# Reading a nanobody's interface with profilin

Our target is profilin, a small actin-binding protein, here from a rosid plant. The site we are looking at covers the helices near its two ends, along with neighbouring loops and a little of a strand.

Here is profilin: MSWQTYVDDHLMCDIDGHHLTSAAIVGHDGSVWAQSSNFPQFKPEEIAAIMKDFEEPGSLAPTGLHLGGTKYMVIQGEPGAVIRGKKGSGGVTVKKTGQALIFGIYDEPLTPGQCNMIVERLGDYLIDQGL

And here is the starting nanobody: QVQLVESGGGVVQPGRSLRLSCAASGFTFSASAMGWYRQAPGKQRELVASISDFFGRTNYADSVKGRFTISRDNSKNTMYLQMNSLKPEDTAVYYCAKTELIAGGKTYIYWGQGTQVTVSS

Co-folded model of the target and the binder:
């Protein structure tokens, strides 16, 4: 098993015949531990801004969450733990662990709640592993 | 120290079944990702099946789907591989493995000593 297995089998898993659009596990420094083949190419400053919101909740709300050139409206998250973004019929969930950020990008027919569950349950598991 | 001890291998005819066991110690079994690998003579070691403590999710190589079943018994610290409808191409040394996740996108794999499975006509 590898980190890529967690992306492919636990994030990109089948949920009622559907799956996330893309997913990744990224270090707090922006280094990619693993990602789905179609995960957007992001910039270091996008990760730094996300990490800043985890450290200072609310910092992304005025400008939005930017990832791979896509802007998401920041919606109700969990300060210091989860950032959630919305764009049209889709969105993104970002879960922070001790060592990593877990990203899930979704669109219809997958719901925001299904994306949150997939991303956050892996994040909680990694936190329990000291990661 | 991590210890993985496989058992249950043997010589069987095609179409028969075997159940492999992996007795584990030296780590928190219930919180560990585990798997079965096999290596046939002259071939690379390949993943056969894996099981995660993360919601009990399992994975199988295409060549064994529908024939092999991985399971675990956390009360006995033991992982199993039920191998049904065995074929000559299943002949290999089977290894129990434990994956340790490491920050920075790295992993380490602990291996057992292996158990021989031979399927001969």
């Amino acid at each position: 098993m590898s980190w890529q297995t967690y992306v492919d089998d636990h994030l990109m898993c089948d949920i009622d015949g559907h799956h996330l659009t893309s997913a990744a596990i990224v270090g707090h420094d922006g280094s990619v531990w693993a990602q789905s083949s179609n995960f957007p190419q992001f910039k270091p400053e996008e990760i730094a801004a996300i990490m800043k919101d985890f450290e200072e909740p609310g910092s992304l709300a005025p400008t939005g969450l930017h990832l791979g050139g896509t802007k998401y409206m920041v919606i109700q998250g969990e300060p210091g733990a989860v950032i959630r973004g919305k764009k049209g019929s889709g969105g993104v969930t970002v879960k922070k662990t001790g060592q990593a950020l877990i990203f899930g990008i979704y669109d219809e027919p997958l719901t925001p709640g299904q994306c949150n569950m997939i991303v956050e349950r892996l994040g909680d598991y990694l936190i329990d592993q000291g990661l | 120290q991590v210890q993985l001890v496989e058992s249950g291998g043997g010589v069987v005819q095609p179409g028969r079944s075997l159940r492999l066991s992996c007795a584990a110690s030296g780590f928190t079994f219930s919180a560990s990702a585990m798997g079965w690998y096999r290596q046939a003579p002259g071939k690379q070691r390949e993943l056969v099946a894996s099981i995660s403590d993360f919601f009990g999710r399992t994975n199988y190589a295409d060549s064994v789907k529908g024939r092999f079943t991985i399971s675990r018994d956390n009360s006995k610290n033991t992982m199993y591989l039920q191998m049904n409808s065995l074929k000559p191409e299943d002949t290999a040394v089977y290894y129990c493995a434990k994956t340790e996740l490491i920050a920075g996108g790295k992993t380490y794999i602990y291996w057992g000593q292996g158990t021989q499975v031979t399927v001969s006509s």

Every structure and outcome you will meet is computed, and none has been checked at the bench. Numbering is sequential along each chain, with no antibody scheme.

At the outset, the binder's CDR2 sets Phe54 against profilin's His10, Arg121, Leu122 and Tyr125. Its CDR3 sets Leu101 against profilin's Trp3, Tyr6 and Leu131. This design is our first lead.

## Asparagine in place of Arg57, tyrosine in place of Thr107

This pair makes no real difference to the prediction, so the lead stays. In CDR2, Asn57 trades arginine's hydrogen bond to the backbone of profilin's Asp9 for one to His10. In CDR3, Tyr107 settles against profilin's Ser2. Gains and losses may simply cancel.

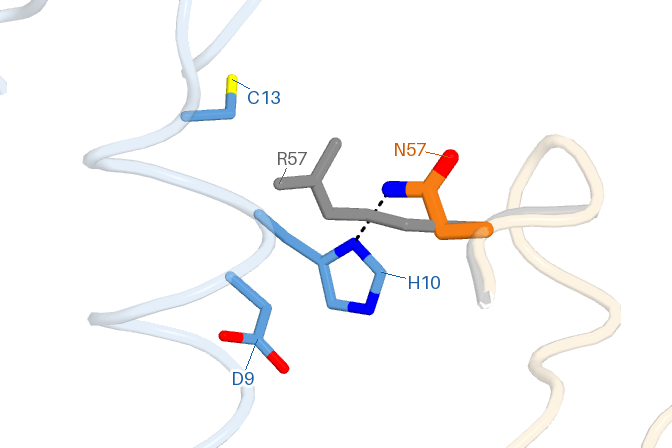
Asparagine (orange) in place of Arg57 (gray), with profilin's Asp9, His10 and Cys13 in blue. These views use one predicted model apiece and draw its polar contacts as dashes; the text goes by what most predictions agree on, which may be fewer bonds.

## Valine in place of Met34, glutamine in place of Phe54

Computed binding holds about level, and neither mutation is kept. Position 34, in CDR1, has no lasting contact either way. Gln54 retains only profilin's Tyr125 from the ring's partners, while the binder's Phe55 picks up the target's His10, which perhaps compensates.

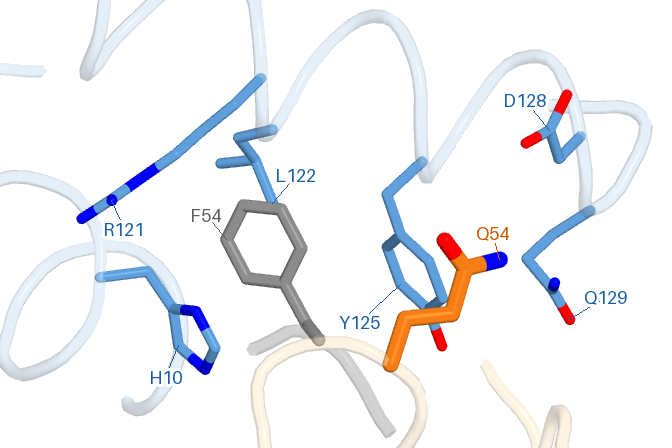
Glutamine in place of Phe54, beside profilin's His10, Arg121, Leu122 and Tyr125.

## Asparagine in place of Gly104, aspartate in place of Gly105

This mutant comes out far behind in the prediction. Both CDR3 glycines only graze profilin around Trp33, yet without them the nanobody cannot be placed reliably. Glycine allows tight turns and close approaches, so I suspect loop shape or crowding.

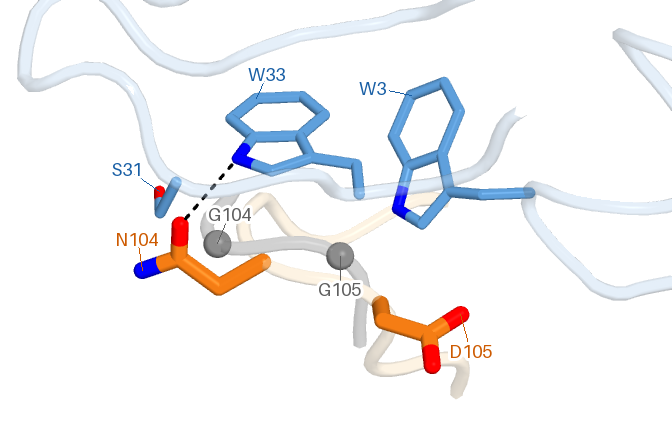
Asparagine and aspartate in place of Gly104 and Gly105, near profilin's Trp3, Ser31 and Trp33.

## Methionine in place of Arg57

The mutation is predicted to be harmless, though it does not displace the current lead. Methionine still lies along profilin's Asp9 and His10, without arginine's charge or its hydrogen bond to the Asp9 backbone. Apparently neither is essential here.

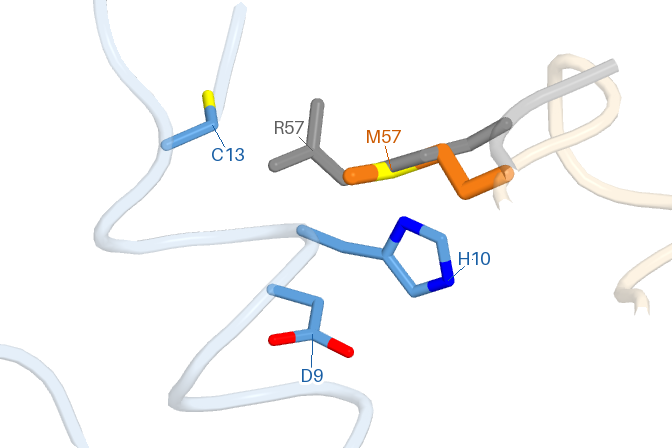
Methionine in place of Arg57, with profilin's Asp9, His10 and Cys13.

## Asparagine in place of Ser52, arginine in place of Phe55

Computed binding goes up, and this mutant becomes the current lead. Where serine hardly reaches the target, Asn52 meets profilin's Met1, Tyr6 and His10, hydrogen-bonding to the histidine. Arg55 stays against profilin's Arg121, now putting like charges together. Asparagine looks the likelier contributor, but these CDR2 changes arrive together, so we cannot assign credit.

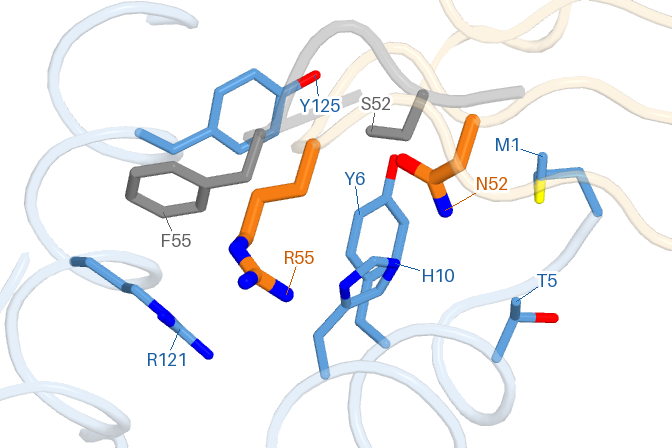
Asparagine and arginine in place of Ser52 and Phe55, with profilin's Met1, Tyr6, His10 and Arg121.

## Glycine in place of Arg55, valine in place of Ile102

Here we get a poorer predicted binder. Gly55 loses touch with profilin's Arg121, and the binder's Asn59 loses its hydrogen bond to the target's Asp9. In CDR3, Val102 preserves the backbone hydrogen bond to profilin's Trp3. That points toward position 55, although the pair cannot prove it.

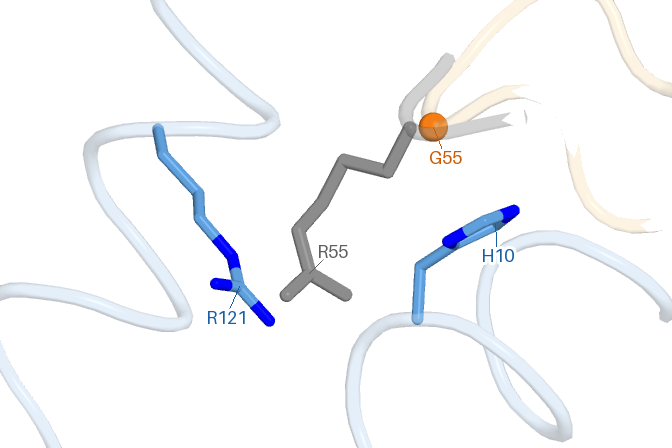
Glycine in place of Arg55, near profilin's His10 and Arg121.

## Asparagine in place of Leu101, aspartate in place of Ile102

Computed binding drops sharply. In the current lead, Leu101 rests against profilin's Trp3 and Tyr6, and the Ile102 backbone bonds to that tryptophan. The mutant gives no trustworthy complex to inspect. Plausibly, polar and charged side chains suit this aromatic patch poorly, since burying them means giving up water.

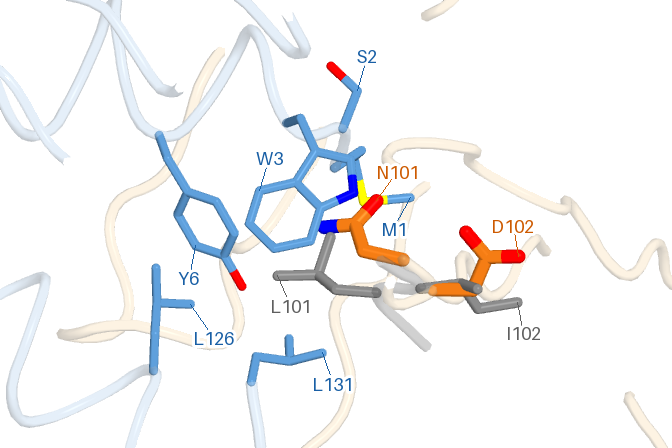
Asparagine and aspartate in place of Leu101 and Ile102, with profilin's Trp3, Tyr6 and Leu131.

## Serine in place of Leu101

This mutation is predicted to be harmful. Serine still touches profilin's Trp3 and adds a hydrogen bond to the Met1 backbone, but it no longer reaches Tyr6. The new bond seems a poor exchange for leucine's hydrophobic bulk.

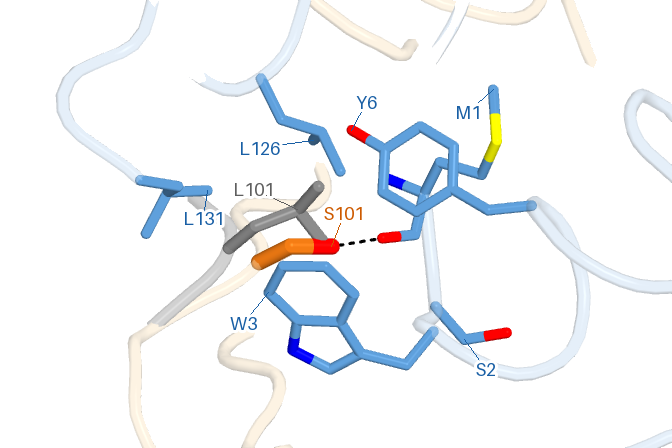
Serine in place of Leu101, with profilin's Met1, Trp3 and Tyr6.

## Glycine in place of Arg55

On its own, this mutation comes out behind in the prediction. Contact with profilin's Arg121 disappears, leaving just a brush with His10. So the earlier pair does not need valine to explain its decline. Even a side chain facing a like charge appears preferable to none, perhaps because it fills space or steadies CDR2.

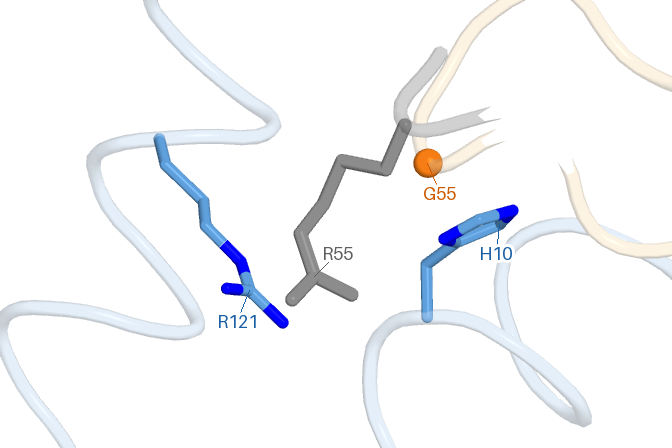
Glycine in place of Arg55, shown with profilin's His10 and Arg121.

## Leucine in place of Ile51

The prediction is essentially unmoved, and we keep isoleucine. This CDR2 residue only skims profilin's Met1, and leucine makes no consistent contact, so there is probably little at stake in the swap.

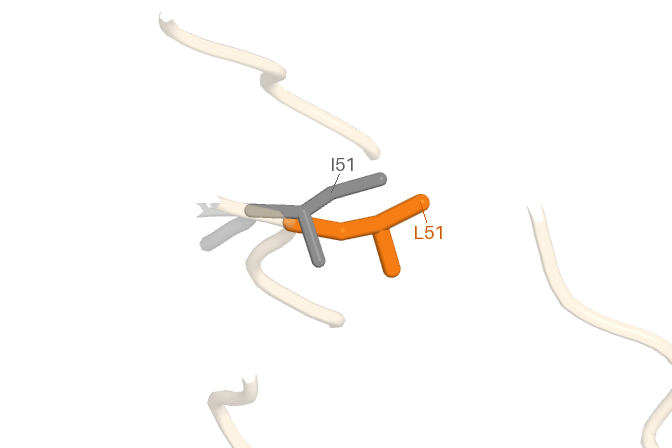
Leucine in place of Ile51, with no profilin residue near enough to draw.

## Tyrosine in place of Phe54, tyrosine in place of Gly105

This is a much poorer predicted binder. In the current lead, Phe54 nestles among profilin's Tyr6, His10, Arg121, Leu122 and Tyr125, while Gly105 passes near the target's Trp3 and Trp33. The mutant's placement is too uncertain to read, so either the added hydroxyl at 54 or the new ring at 105 could be responsible.

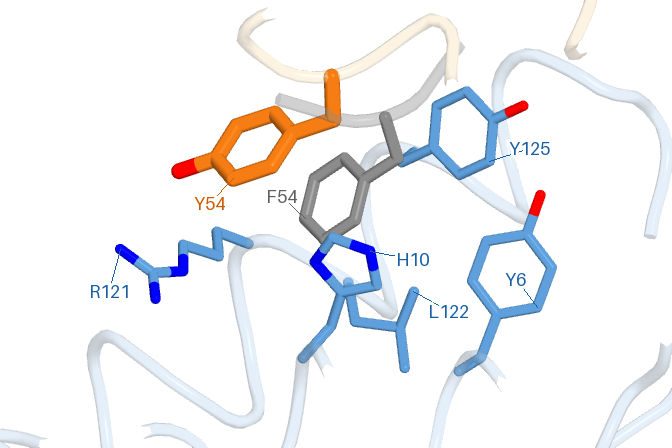
Tyrosine in place of Phe54, laid onto the earlier design's pose, among profilin's Tyr6, His10, Arg121, Leu122 and Tyr125.

## Phenylalanine in place of Leu101

This mutant comes out ahead in the prediction and takes over as the current lead. The ring keeps leucine's contacts with profilin's Trp3 and Tyr6 and extends to Ser2. The target's Tyr6 also exchanges the binder's Asn52 and Phe54 for Asp53. Recall serine at this position: the trend suggests that this aromatic patch rewards a larger hydrophobic surface.

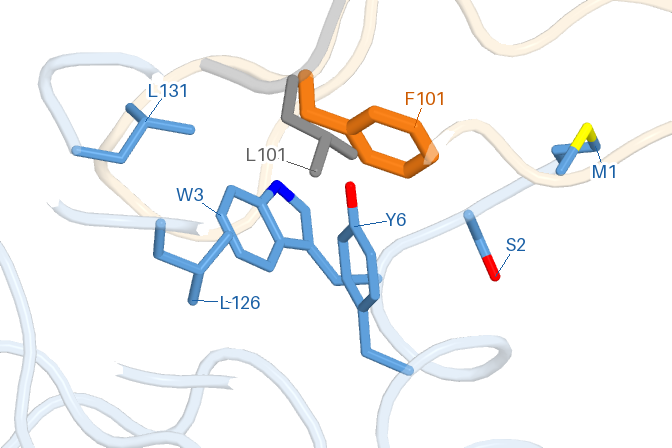
Phenylalanine in place of Leu101, with profilin's Ser2, Trp3 and Tyr6.

## Lysine in place of Gly105

The mutation is predicted to be very harmful. Lysine actually makes fuller contact with profilin's Trp33 than glycine does, so contacts alone do not explain it. But notice that aspartate and tyrosine here also accompany large declines. The loop may need glycine's small size or backbone freedom.

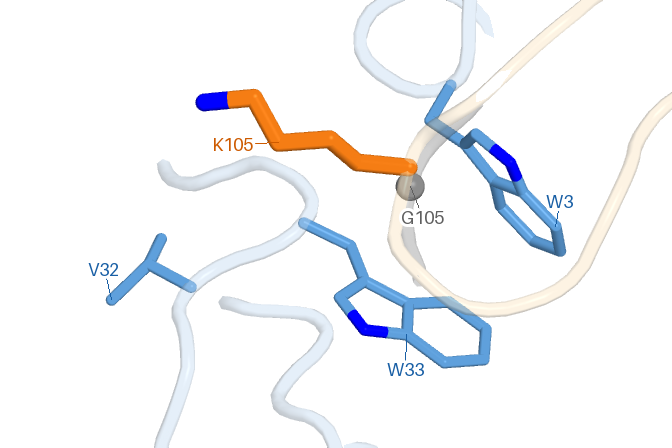
Lysine in place of Gly105, near profilin's Trp3, Val32 and Trp33.

## Leucine in place of Arg55, leucine in place of Ile102

Together these are predicted to be helpful, and both join the current lead. Leu55 leans on profilin's His10 instead of Arg121, removing the close pairing of positive charges. Leu102 maintains the backbone bond to the target's Trp3, and the binder's Asn52 gains a hydrogen bond to profilin's Asp9. Relief of repulsion is a reasonable explanation, though neither leucine is tested alone.

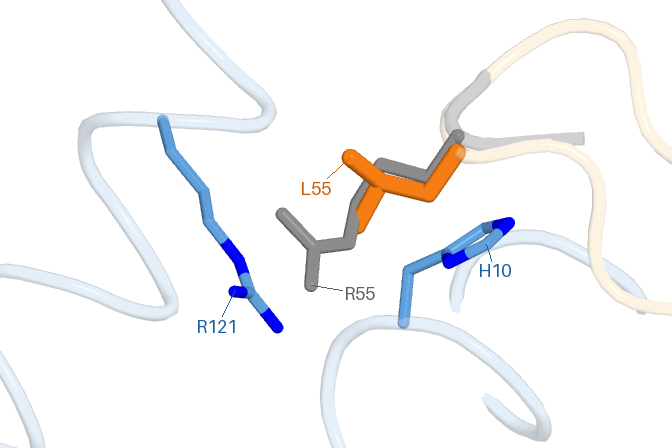
Leucine in place of Arg55, with profilin's His10 and Arg121.

## Valine in place of Ile51, lysine in place of Arg57

We get a better predicted binder and carry both mutations forward. Val51, like isoleucine, scarcely meets profilin's Met1. Lys57 replaces the hydrogen bond to the backbone of profilin's Asp9 with a salt bridge to its side chain. That charge pairing may offer something arginine, asparagine and methionine do not achieve here, but valine could also contribute.

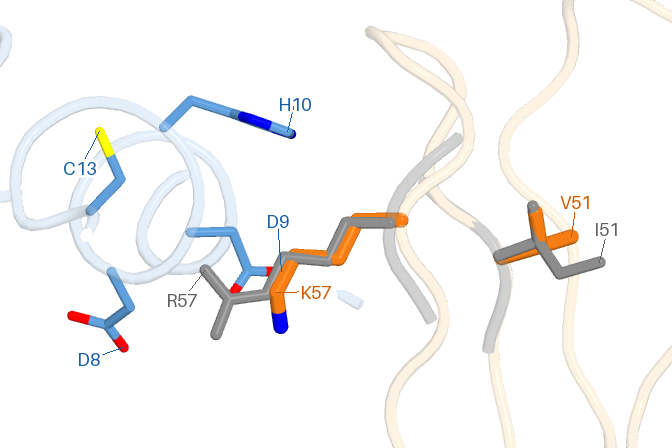
Lysine and valine in place of Arg57 and Ile51, with profilin's Asp8, Asp9 and His10.

## The overall best, and what profilin asks of a binder

That mutant is our overall best: QVQLVESGGGVVQPGRSLRLSCAASGFTFSASAMGWYRQAPGKQRELVASVNDFLGKTNYADSVKGRFTISRDNSKNTMYLQMNSLKPEDTAVYYCAKTEFLAGGKTYIYWGQGTQVTVSS

It differs from the start by Val51, Asn52, Leu55, Lys57, Phe101 and Leu102. It comes out far ahead of the start in the prediction, with a confidently modelled interface.

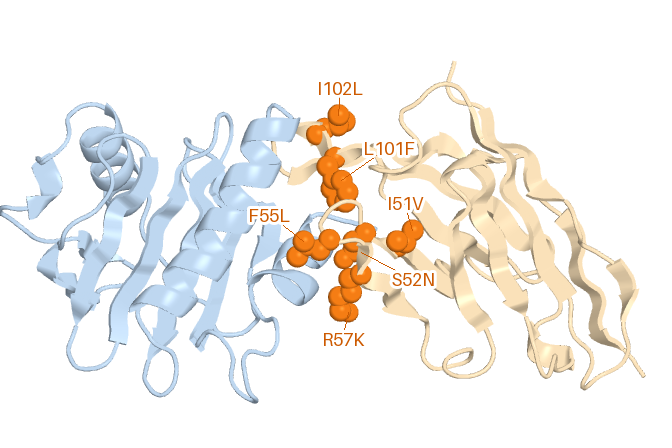
The whole final complex, with profilin pale blue, the nanobody pale orange and the changed side chains as orange spheres.

So what should you take away? In CDR3, the predictions favor a large hydrophobic residue at 101, with phenylalanine the best of those tried, against profilin's Trp3 and Tyr6. Beside it, the backbones of Leu102 and Lys106 hydrogen-bond to that same tryptophan.

In CDR2, they favor polar partners for profilin's Asp9 and His10: asparagine at 52 for hydrogen bonds and lysine at 57 for a salt bridge, with an uncharged leucine at 55. Remember that each of these arrives as half of a pair. The binder's Phe54 spans the target's helices, although glutamine is tolerated there in one double mutant.

Finally, the predictions advise against a small polar residue at 101, against removing the side chain at 55, and especially against replacing Gly105, a residue that hardly meets profilin at all.